The target was the stress-response A/B barrel domain-containing protein from Serpula lacrymans var. lacrymans.

Target sequence: MTIHHIVLYKLLPEATEENLESIKNEVRLLGVKIPQIKEVKVGHSIFNPLGQGFDDGVIFVFDNEDDLNAYRVHEAHISYQQFSGPYLKDKLIFDIEVDD

Starting antibody Fv, numbered sequentially along each chain: VH: DVQLQESGPSLVKPSQTLSLTCSVTGDSVTSGFWSWIRKFPGNRLEYMGYVNYNGFSLYNPSLKSRISITRDTSKNQYYLDLNSVTTEDTATYYCANIAKGYWGQGTLVTVSA VL: DIVLTQSPATLSVTPGNSVSLSCRASQSIDLSLHWYQQKSHESPRLLIKYASALESGIPSRFSGSGSGTDFTLSINSVETEDFGMYFCQQNFLGPPTFGGGTKLEIK

Folding the sequences together gives this model.
């Protein structure tokens, strides 16, 4: 059983391709900096006509909810939010447990 | 042990530039995000902006045309310049690293003719 | 920008009694709400991260709860050292923003 932490976001109009790539790079680094993250899945959005205006997303995988909570309060995660927040218009966070 | 210390003038005249220095000891200004935050009379706090580990700065849109935040890695300092001040810029100014929980003691700057 | 509204503006309490301080966000910020204490002539001190996680070195009489738009800081059995200002802060979207503060004072 693993926890899949799903984060979808809408970019502000001012956000550039360079800003988006920087955000993705910082997300990949979270996987290195925070040992509780089992896996980080970062890609690029495809055509999503039913996506309700969300521009892109990432998935973090954790072994359990305790590891997810350790990630939430980790200095690296809080620093990432300070970095990325100014480029974002909206976020949706949806966590699911997966039998695997 | 990390300490942040603000320094600069306590009185600035309207239309001048407010310039402050934050001296950082115990951590490097090349590590993380280094911010300026001000507290107005009446206790309202406003996030002004940061300079990050790469030397990029990001500013609150409300201040974007007037604000500059820079750093000097050799002195381990970072700076606030706020142009064209008015009496509405009177506040206690803090340097801070929010993610790490570090705050300076704050410095009161009064803008008065 | 996300507006954080704190209530009450002032809270008078006799030491030994318990209190709750409210912070309400103008839109959902999930759990990305942090609590600070600021005593007179001191810098802000981080108490609670991410709605409910107590910062190292903070007494266990402090606790946080809530999610989405409604958050609460609770102080169980207030001590004389606890009087001062309390601020909430979010870093979920846009620039970080702060609440207007609650002054905790002796009754």
């Amino acid at each position: 059983m693993t926890i899949h932490h799903i984060v979808l976001y809408k970019l502000l109009p001012e956000a550039t391709e360079e800003n988006l790539e920087s955000i993705k790079n910082e997300v990949r680094l979270l996987g290195v900096k925070i040992p509780q993250i089992k896996e980080v899945k970062v890609g690029h959005s495809i055509f999503n006509p039913l996506g309700q205006g969300f521009d892109d997303g990432v998935i973090f995988v954790f072994d359990n909810e305790d590891d997810l909570n350790a990630y939430r309060v980790h200095e690296a995660h809080i620093s990432y939010q300070q970095f990325s927040g100014p480029y974002l218009k909206d976020k949706l966070i949806f966590d699911i447990e997966v039998d695997d | 042990d990390v300490q942040l210390q603000e320094s600069g003038p306590s009185l600035v005249k309207p239309s001048q530039t407010l310039s402050l220095t934050c001296s950082v000891t115990g951590d490097s200004v090349t590590s993380g995000f280094w911010s300026w935050i001000r507290k107005f009379p009446g206790n309202r706090l406003e996030y002004m902006g940061y300079v990050n580990y790469n030397g990029f700065s990001l500013y609150n849109p409300s201040l974007k045309s007037r604000i500059s935040i820079t750093r000097d890695t050799s002195k381990n300092q970072y700076y606030l310049d706020l142009n064209s001040v008015t009496t509405e810029d009177t506040a206690t100014y803090y340097c801070a690293n929010i993610a790490k929980g570090y705050w300076g003691q704050g410095t009161l700057v009064t803008v008065s003719a | 920008d996300i507006v954080l509204t704190q209530s009450p503006a002032t809270l008078s309490v006799t030491p030994g009694n318990s209190v709750s301080l409210s912070c309400r966000a103008s839109q959902s910020i999930d759990l990305s709400l942090h609590w600070y204490q600021q005593k007179s002539h001191e810098s802000p001190r981080l108490l609670i991260k991410y709605a409910s996680a107590l910062e190292s070195g903070i007494p266990s009489r402090f606790s946080g709860s809530g999610s989405g738009t409604d958050f609460t800081l609770s102080i169980n059995s207030v001590e004389t050292e606890d009087f001062g200002m309390y601020f909430c802060q979010q870093n979920f979207l846009g620039p970080p923003t702060f609440g207007g503060g609650t002054k905790l004072e002796i009754k």

Nothing here was measured: every structure and every outcome is a computed prediction.

The first variant combined heavy p.Tyr53Arg with light p.Leu93Ser and was a far poorer predicted binder than its parent, the starting design. In the parent, heavy Tyr53 in CDR-H2 hydrogen-bonded to target Glu26, and light Leu93 in CDR-L3 lay against target Leu88, Lys89, Asp90 and Lys91. The variant could not be placed reliably on the target, so no new contacts could be read and neither change could be singled out.

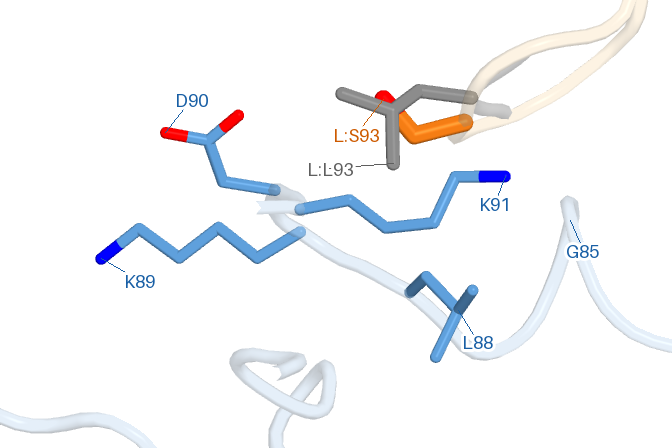
Light p.Leu93Ser beside target Gly85 and Leu88 to Lys91, with the old side chain in gray, the new one in orange and target residues in blue. The close-ups each come from a single predicted structure, whose polar contacts are dashed; the discussion ignores those that don't recur across predictions.

Heavy p.Ser35Gln with heavy p.Ile98Asn gave a poorer predicted binder. At CDR-H1 position 35, glutamine kept the hydrogen bond that serine had made to target Gln82. At CDR-H3 position 98, asparagine only grazed Gln82, as isoleucine had. Light Phe92 lost its packing on target Ile93, but the contacts at the changed sites did not explain the decline.

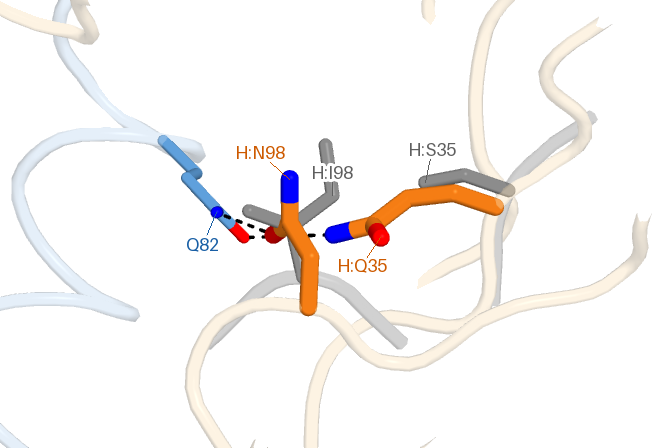
Heavy p.Ser35Gln and p.Ile98Asn with target Gln82.

On its own, heavy p.Tyr53Arg also made a poorer predicted binder. The hydrogen bond to target Glu26 became a salt bridge, but the arginine's positive charge sat close to target Lys33. Repulsion may have offset the new attraction, a reason to check the neighbors of any intended charge partner. Elsewhere, heavy Tyr50 gained a hydrogen bond to the target Phe83 backbone, while light Asp30 and Leu93 lost packing on target Ile93 and Lys89, respectively.

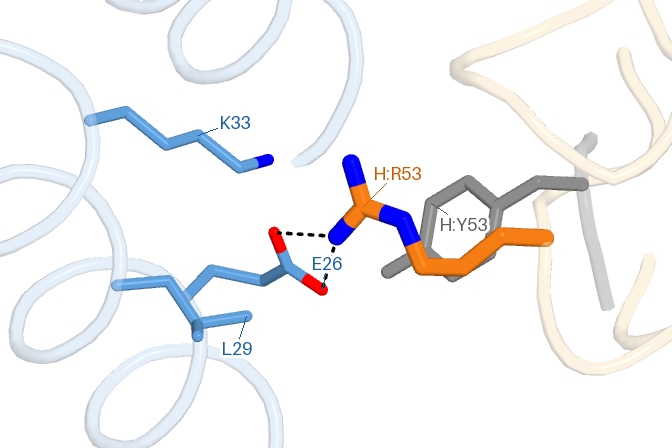
Heavy p.Tyr53Arg with target Glu26, Leu29 and Lys33.

Light p.Leu93Met produced a poorer predicted binder. Leucine had covered the target stretch from Leu88 to Lys91, whereas methionine touched only Asp90, and new contacts from heavy Tyr50 to target Gln82 and Phe83 did not compensate. Both side chains are hydrophobic, so shape probably mattered, with the branched one fitting better than the long, flexible one.

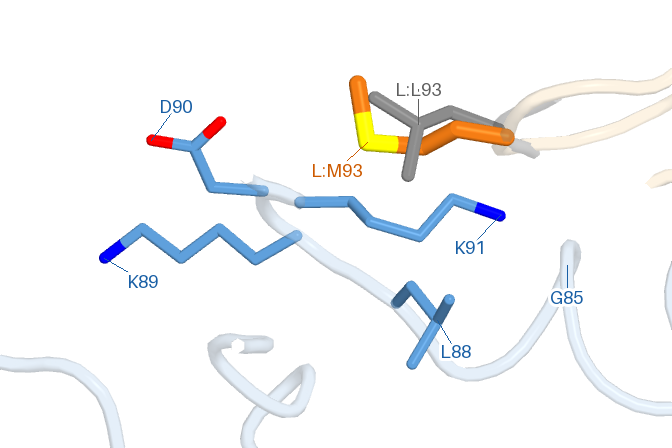
Light p.Leu93Met with target Gly85 and Leu88 to Lys91.

With light p.Leu93Arg, the design became a far poorer predicted binder. Arginine packed on target Asp90 and formed a salt bridge with it, but gave up leucine's contacts with target Leu88, Lys89 and Lys91. An exposed ion pair must compete with water, and this one was apparently a poor trade for broad packing.

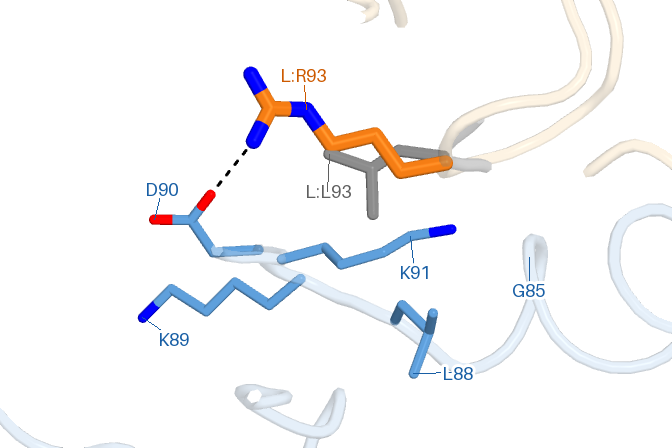
Light p.Leu93Arg with target Gly85 and Leu88 to Lys91.

Pairing heavy p.Tyr53Lys with light p.Leu93Gly yielded a far poorer predicted binder, with no dependable binding geometry. Lysine replaced the tyrosine that bonded to target Glu26, and glycine removed the side chain that covered target Leu88 to Lys91. Either could have contributed, and the starting design remained the parent.

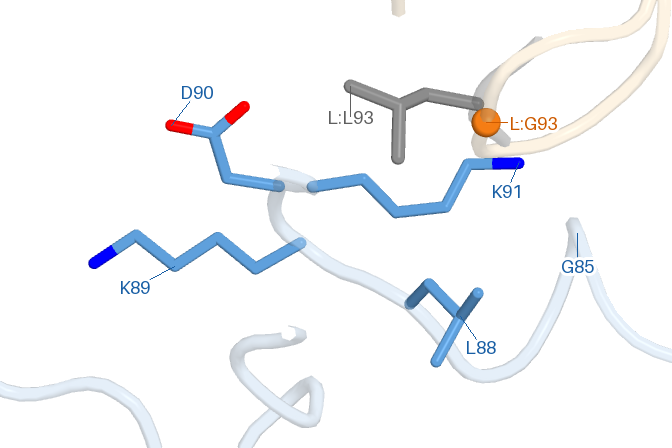
Light p.Leu93Gly with target Gly85 and Leu88 to Lys91.

Heavy p.Leu58Gln gave a better predicted binder and became the new parent. This CDR-H2 leucine had rested on target Pro86 and Tyr87. Glutamine kept the Pro86 contact and added a hydrogen bond to the backbone of target Phe83, suggesting that a polar group suited this part of the helix. Packing also appeared between heavy Tyr50 and target Gln82, heavy Ala99 and target Glu75, and light Lys49 and target Val73.

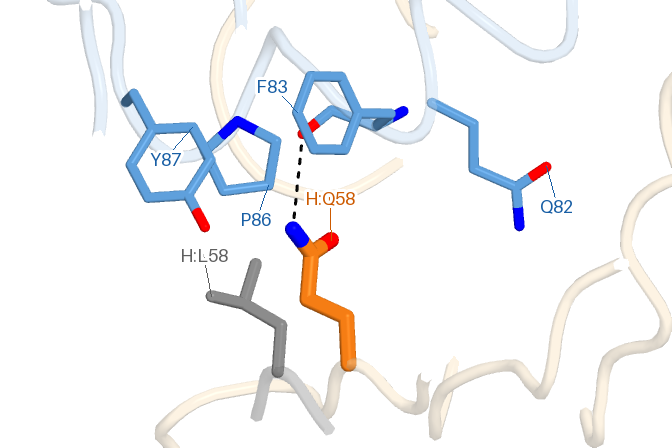
Heavy p.Leu58Gln with target Gln82, Phe83, Pro86 and Tyr87.

Heavy p.Gln58Met together with heavy p.Ala99Ile made a far poorer predicted binder and was not kept. Methionine still touched target Pro86 but could not make glutamine's backbone hydrogen bond. In CDR-H3, isoleucine retained alanine's packing on target Glu75, Ile78 and Ser79 and also reached Gln82. However, the hydrogen bonds from heavy Ser35 to target Gln82 and from light Lys49 to the target Val73 backbone disappeared. The extra bulk may have shifted the helix, though the two changes were not separated.

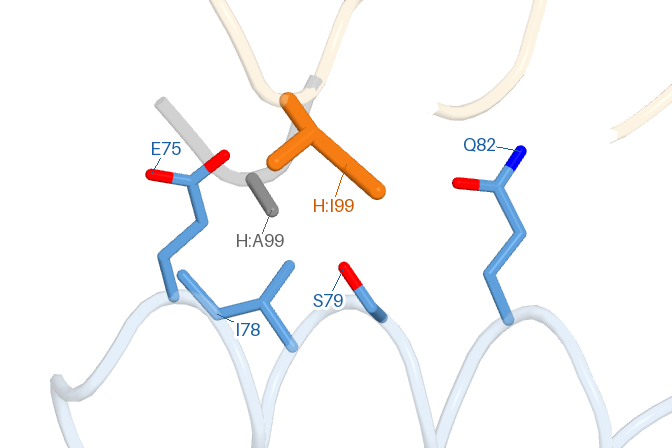
Heavy p.Ala99Ile with target Glu75, Ile78, Ser79 and Gln82.

Heavy p.Gln58Asp left predicted binding about the same, and the parent kept its glutamine. The shorter aspartate lost the bond to the target Phe83 backbone and only brushed target Pro86 and Tyr87. The contacts did not explain this tolerance. Glutamine's earlier advantage over leucine may have owed more to polarity than to that particular bond.

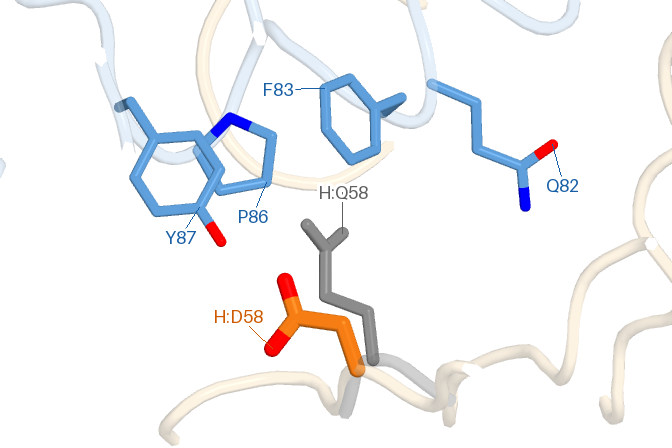
Heavy p.Gln58Asp with target Gln82, Phe83, Pro86 and Tyr87.

The variant carrying heavy p.Phe33Ile and light p.Phe92Leu was a poorer predicted binder. In CDR-H1, isoleucine preserved the packing on target Ser79 and Phe83 and added Gln82. In CDR-L3, leucine still touched target Lys91 and picked up Gln81, but the backbone hydrogen bond to Lys91 and the packing on target Ile93 were gone. Heavy Gln58 also lost its bond to target Phe83, although light Gly94 gained a backbone bond to target Leu88. One or both flat rings may have seated the loops better than their aliphatic replacements.

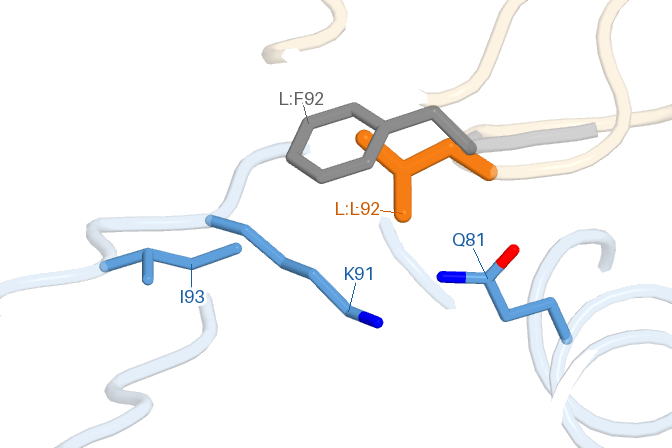
Light p.Phe92Leu with target Gln81, Lys91 and Ile93.

Light p.Tyr50Phe plus light p.Leu93Arg resulted in a far poorer predicted binder. In CDR-L2, phenylalanine kept tyrosine's packing on target Arg72 and His77 and extended it to Val73 and Gln81. Arginine again exchanged leucine's packing for a salt bridge to target Asp90, now with a hydrogen bond to the target Lys89 backbone. Since arginine alone had been very costly on the earlier parent, it probably dominated here, leaving the phenylalanine's effect unknown.

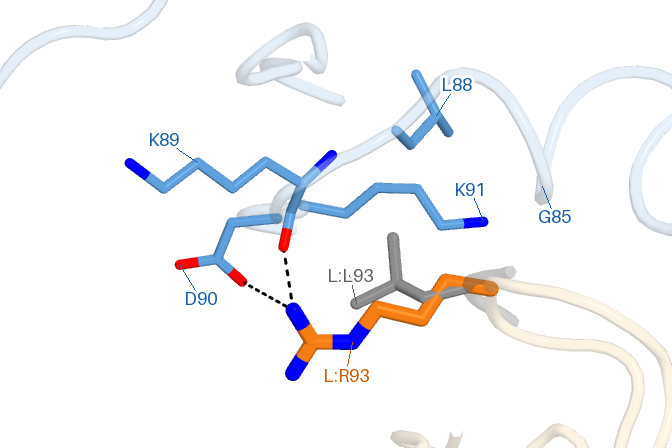
Light p.Leu93Arg with target Gly85 and Leu88 to Lys91.

A poorer predicted binder came from light p.Gly94Ala. This CDR-L3 glycine had made a backbone-to-backbone hydrogen bond with target Gly85, which alanine merely packed against. Heavy Ser35 and Gln58 also lost their bonds to target Gln82 and Phe83, despite some new contacts nearby. Glycine allows close approach and unusual backbone angles, and even a methyl group probably disturbed that fit.

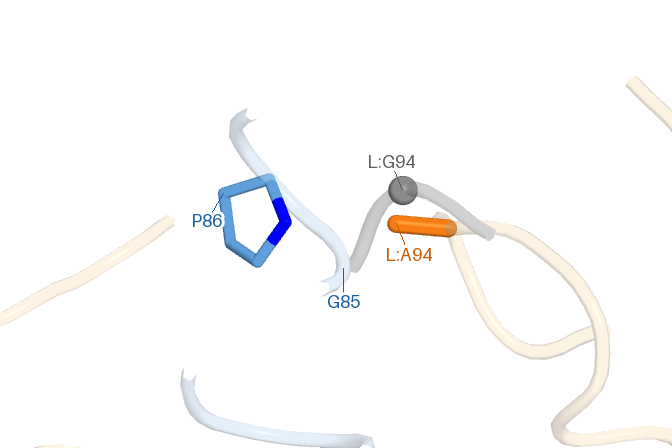
Light p.Gly94Ala with target Gly85 and Pro86.

Heavy p.Phe33Tyr proved a better predicted binder and was carried forward alongside heavy Gln58. Tyrosine packed on target Ser79 and Phe83 just as phenylalanine had, so the contacts offered no explanation for the gain. The change preserved the ring, and its hydroxyl may simply have suited a partly polar surface.

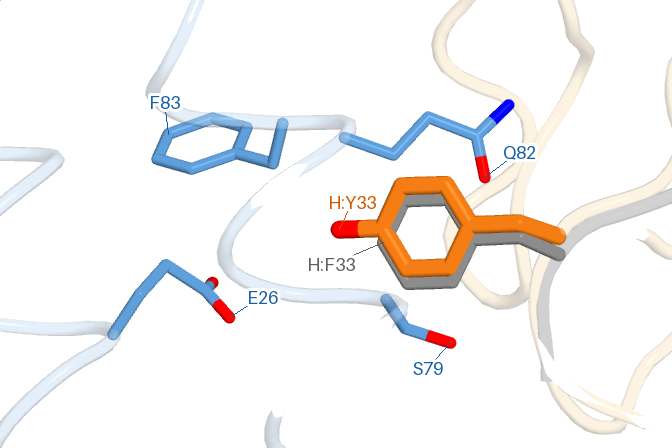
Heavy p.Phe33Tyr with target Glu26, Ser79, Gln82 and Phe83.

Combining light p.Leu93Val and light p.Pro96Ile gave a better predicted binder, and both entered the parent. Valine, compact and branched, retained leucine's coverage of target Leu88 to Lys91. Further along CDR-L3, isoleucine packed on target Gln82, which proline had scarcely reached. Heavy Tyr33 also gained packing on Gln82, while heavy Tyr47 lost its own, and light Lys49 lost packing on target Val73 and Ile78. A snugger fit around Gln82 was a plausible cause, but neither change was tested alone.

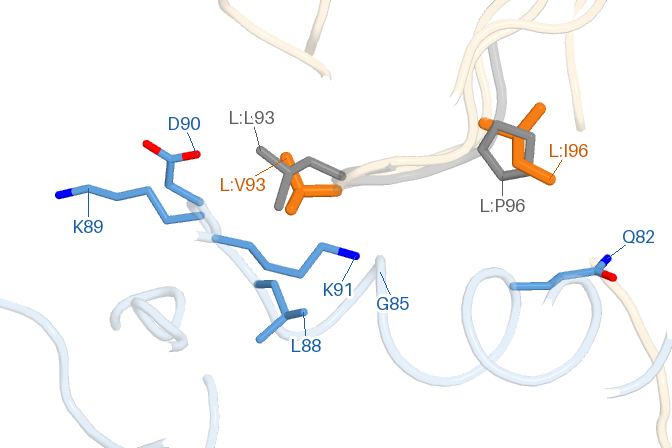
Light p.Leu93Val and p.Pro96Ile with target Gln82, Gly85 and Leu88 to Lys91.

Heavy p.Tyr50Asp turned this parent into a poorer predicted binder. The CDR-H2 tyrosine had lain against target Gln82 and Phe83, whereas aspartate offered only a hydrogen bond to Gln82. Heavy Phe56 lost its packing on Phe83, and heavy Gln58 left target Pro86 and moved its backbone bond from Phe83 to Gln82. The ring seemed to support a cluster of contacts that a small charged group could not maintain.

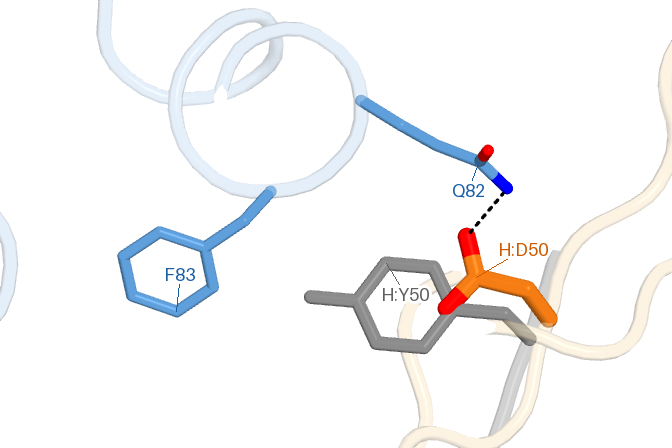
Heavy p.Tyr50Asp with target Gln82 and Phe83.

Heavy p.Tyr33Asn with light p.Val93Thr was a poorer predicted binder, so the parent stood. Asparagine traded tyrosine's packing on target Ser79, Gln82 and Phe83 for hydrogen bonds to Gln82 and the Ser79 backbone. Threonine, shaped like valine but more polar, kept the contacts with target Leu88 to Lys91. Heavy Tyr53 also lost its bond to target Glu26, and heavy Gln58 shifted from target Pro86 and Tyr87 onto Phe83. The contacts pointed toward the missing ring, although a cost from threonine could not be excluded.

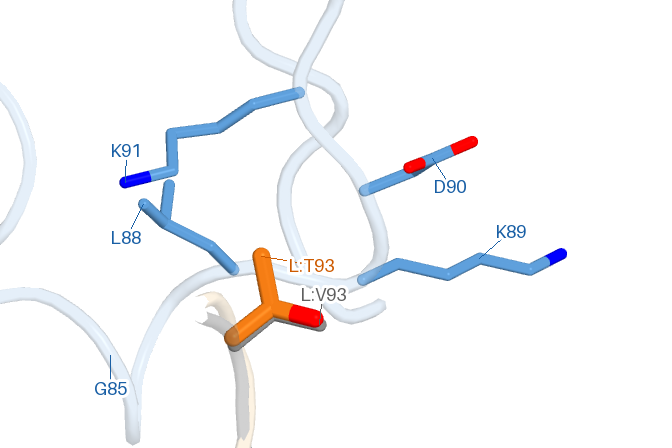
Light p.Val93Thr with target Gly85 and Leu88 to Lys91.

The best design overall carried heavy p.Phe33Tyr and p.Leu58Gln with light p.Leu93Val and p.Pro96Ile. It was a far better predicted binder than the starting design, and its interface was modelled with confidence.

Final sequence: VH: DVQLQESGPSLVKPSQTLSLTCSVTGDSVTSGYWSWIRKFPGNRLEYMGYVNYNGFSQYNPSLKSRISITRDTSKNQYYLDLNSVTTEDTATYYCANIAKGYWGQGTLVTVSA VL: DIVLTQSPATLSVTPGNSVSLSCRASQSIDLSLHWYQQKSHESPRLLIKYASALESGIPSRFSGSGSGTDFTLSINSVETEDFGMYFCQQNFVGPITFGGGTKLEIK

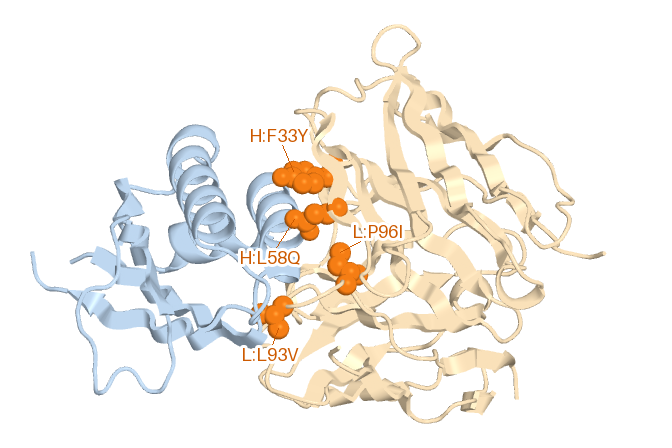
The whole final complex, with the target in pale blue, the binder in pale orange and side chains that differ from the start as orange spheres.

The predictions favored a binder that closely surrounded target Gln82 and Phe83. Aromatic rings at heavy 33, preferably tyrosine, and heavy 50 packed on both residues, with heavy Phe56 also on Phe83. Heavy Ser35 and Tyr47 hydrogen-bonded to Gln82, and light Ile96 packed against it. Heavy 58 did best with a polar side chain, and heavy 53 with a neutral tyrosine facing target Glu26. Small heavy Ala99 and light Tyr50 covered the earlier part of the Gln82 helix, though neither was varied alone.

Along target Gly85 to Lys91, the predictions favored a branched hydrophobic residue at light 93, flanked by Phe92 and Gly94 with their backbone hydrogen bonds. They disfavored long, flexible side chains at light 93, a methyl group at light 94, positive charge near target Lys33, and the exchange of broad packing for an isolated salt bridge or hydrogen bond.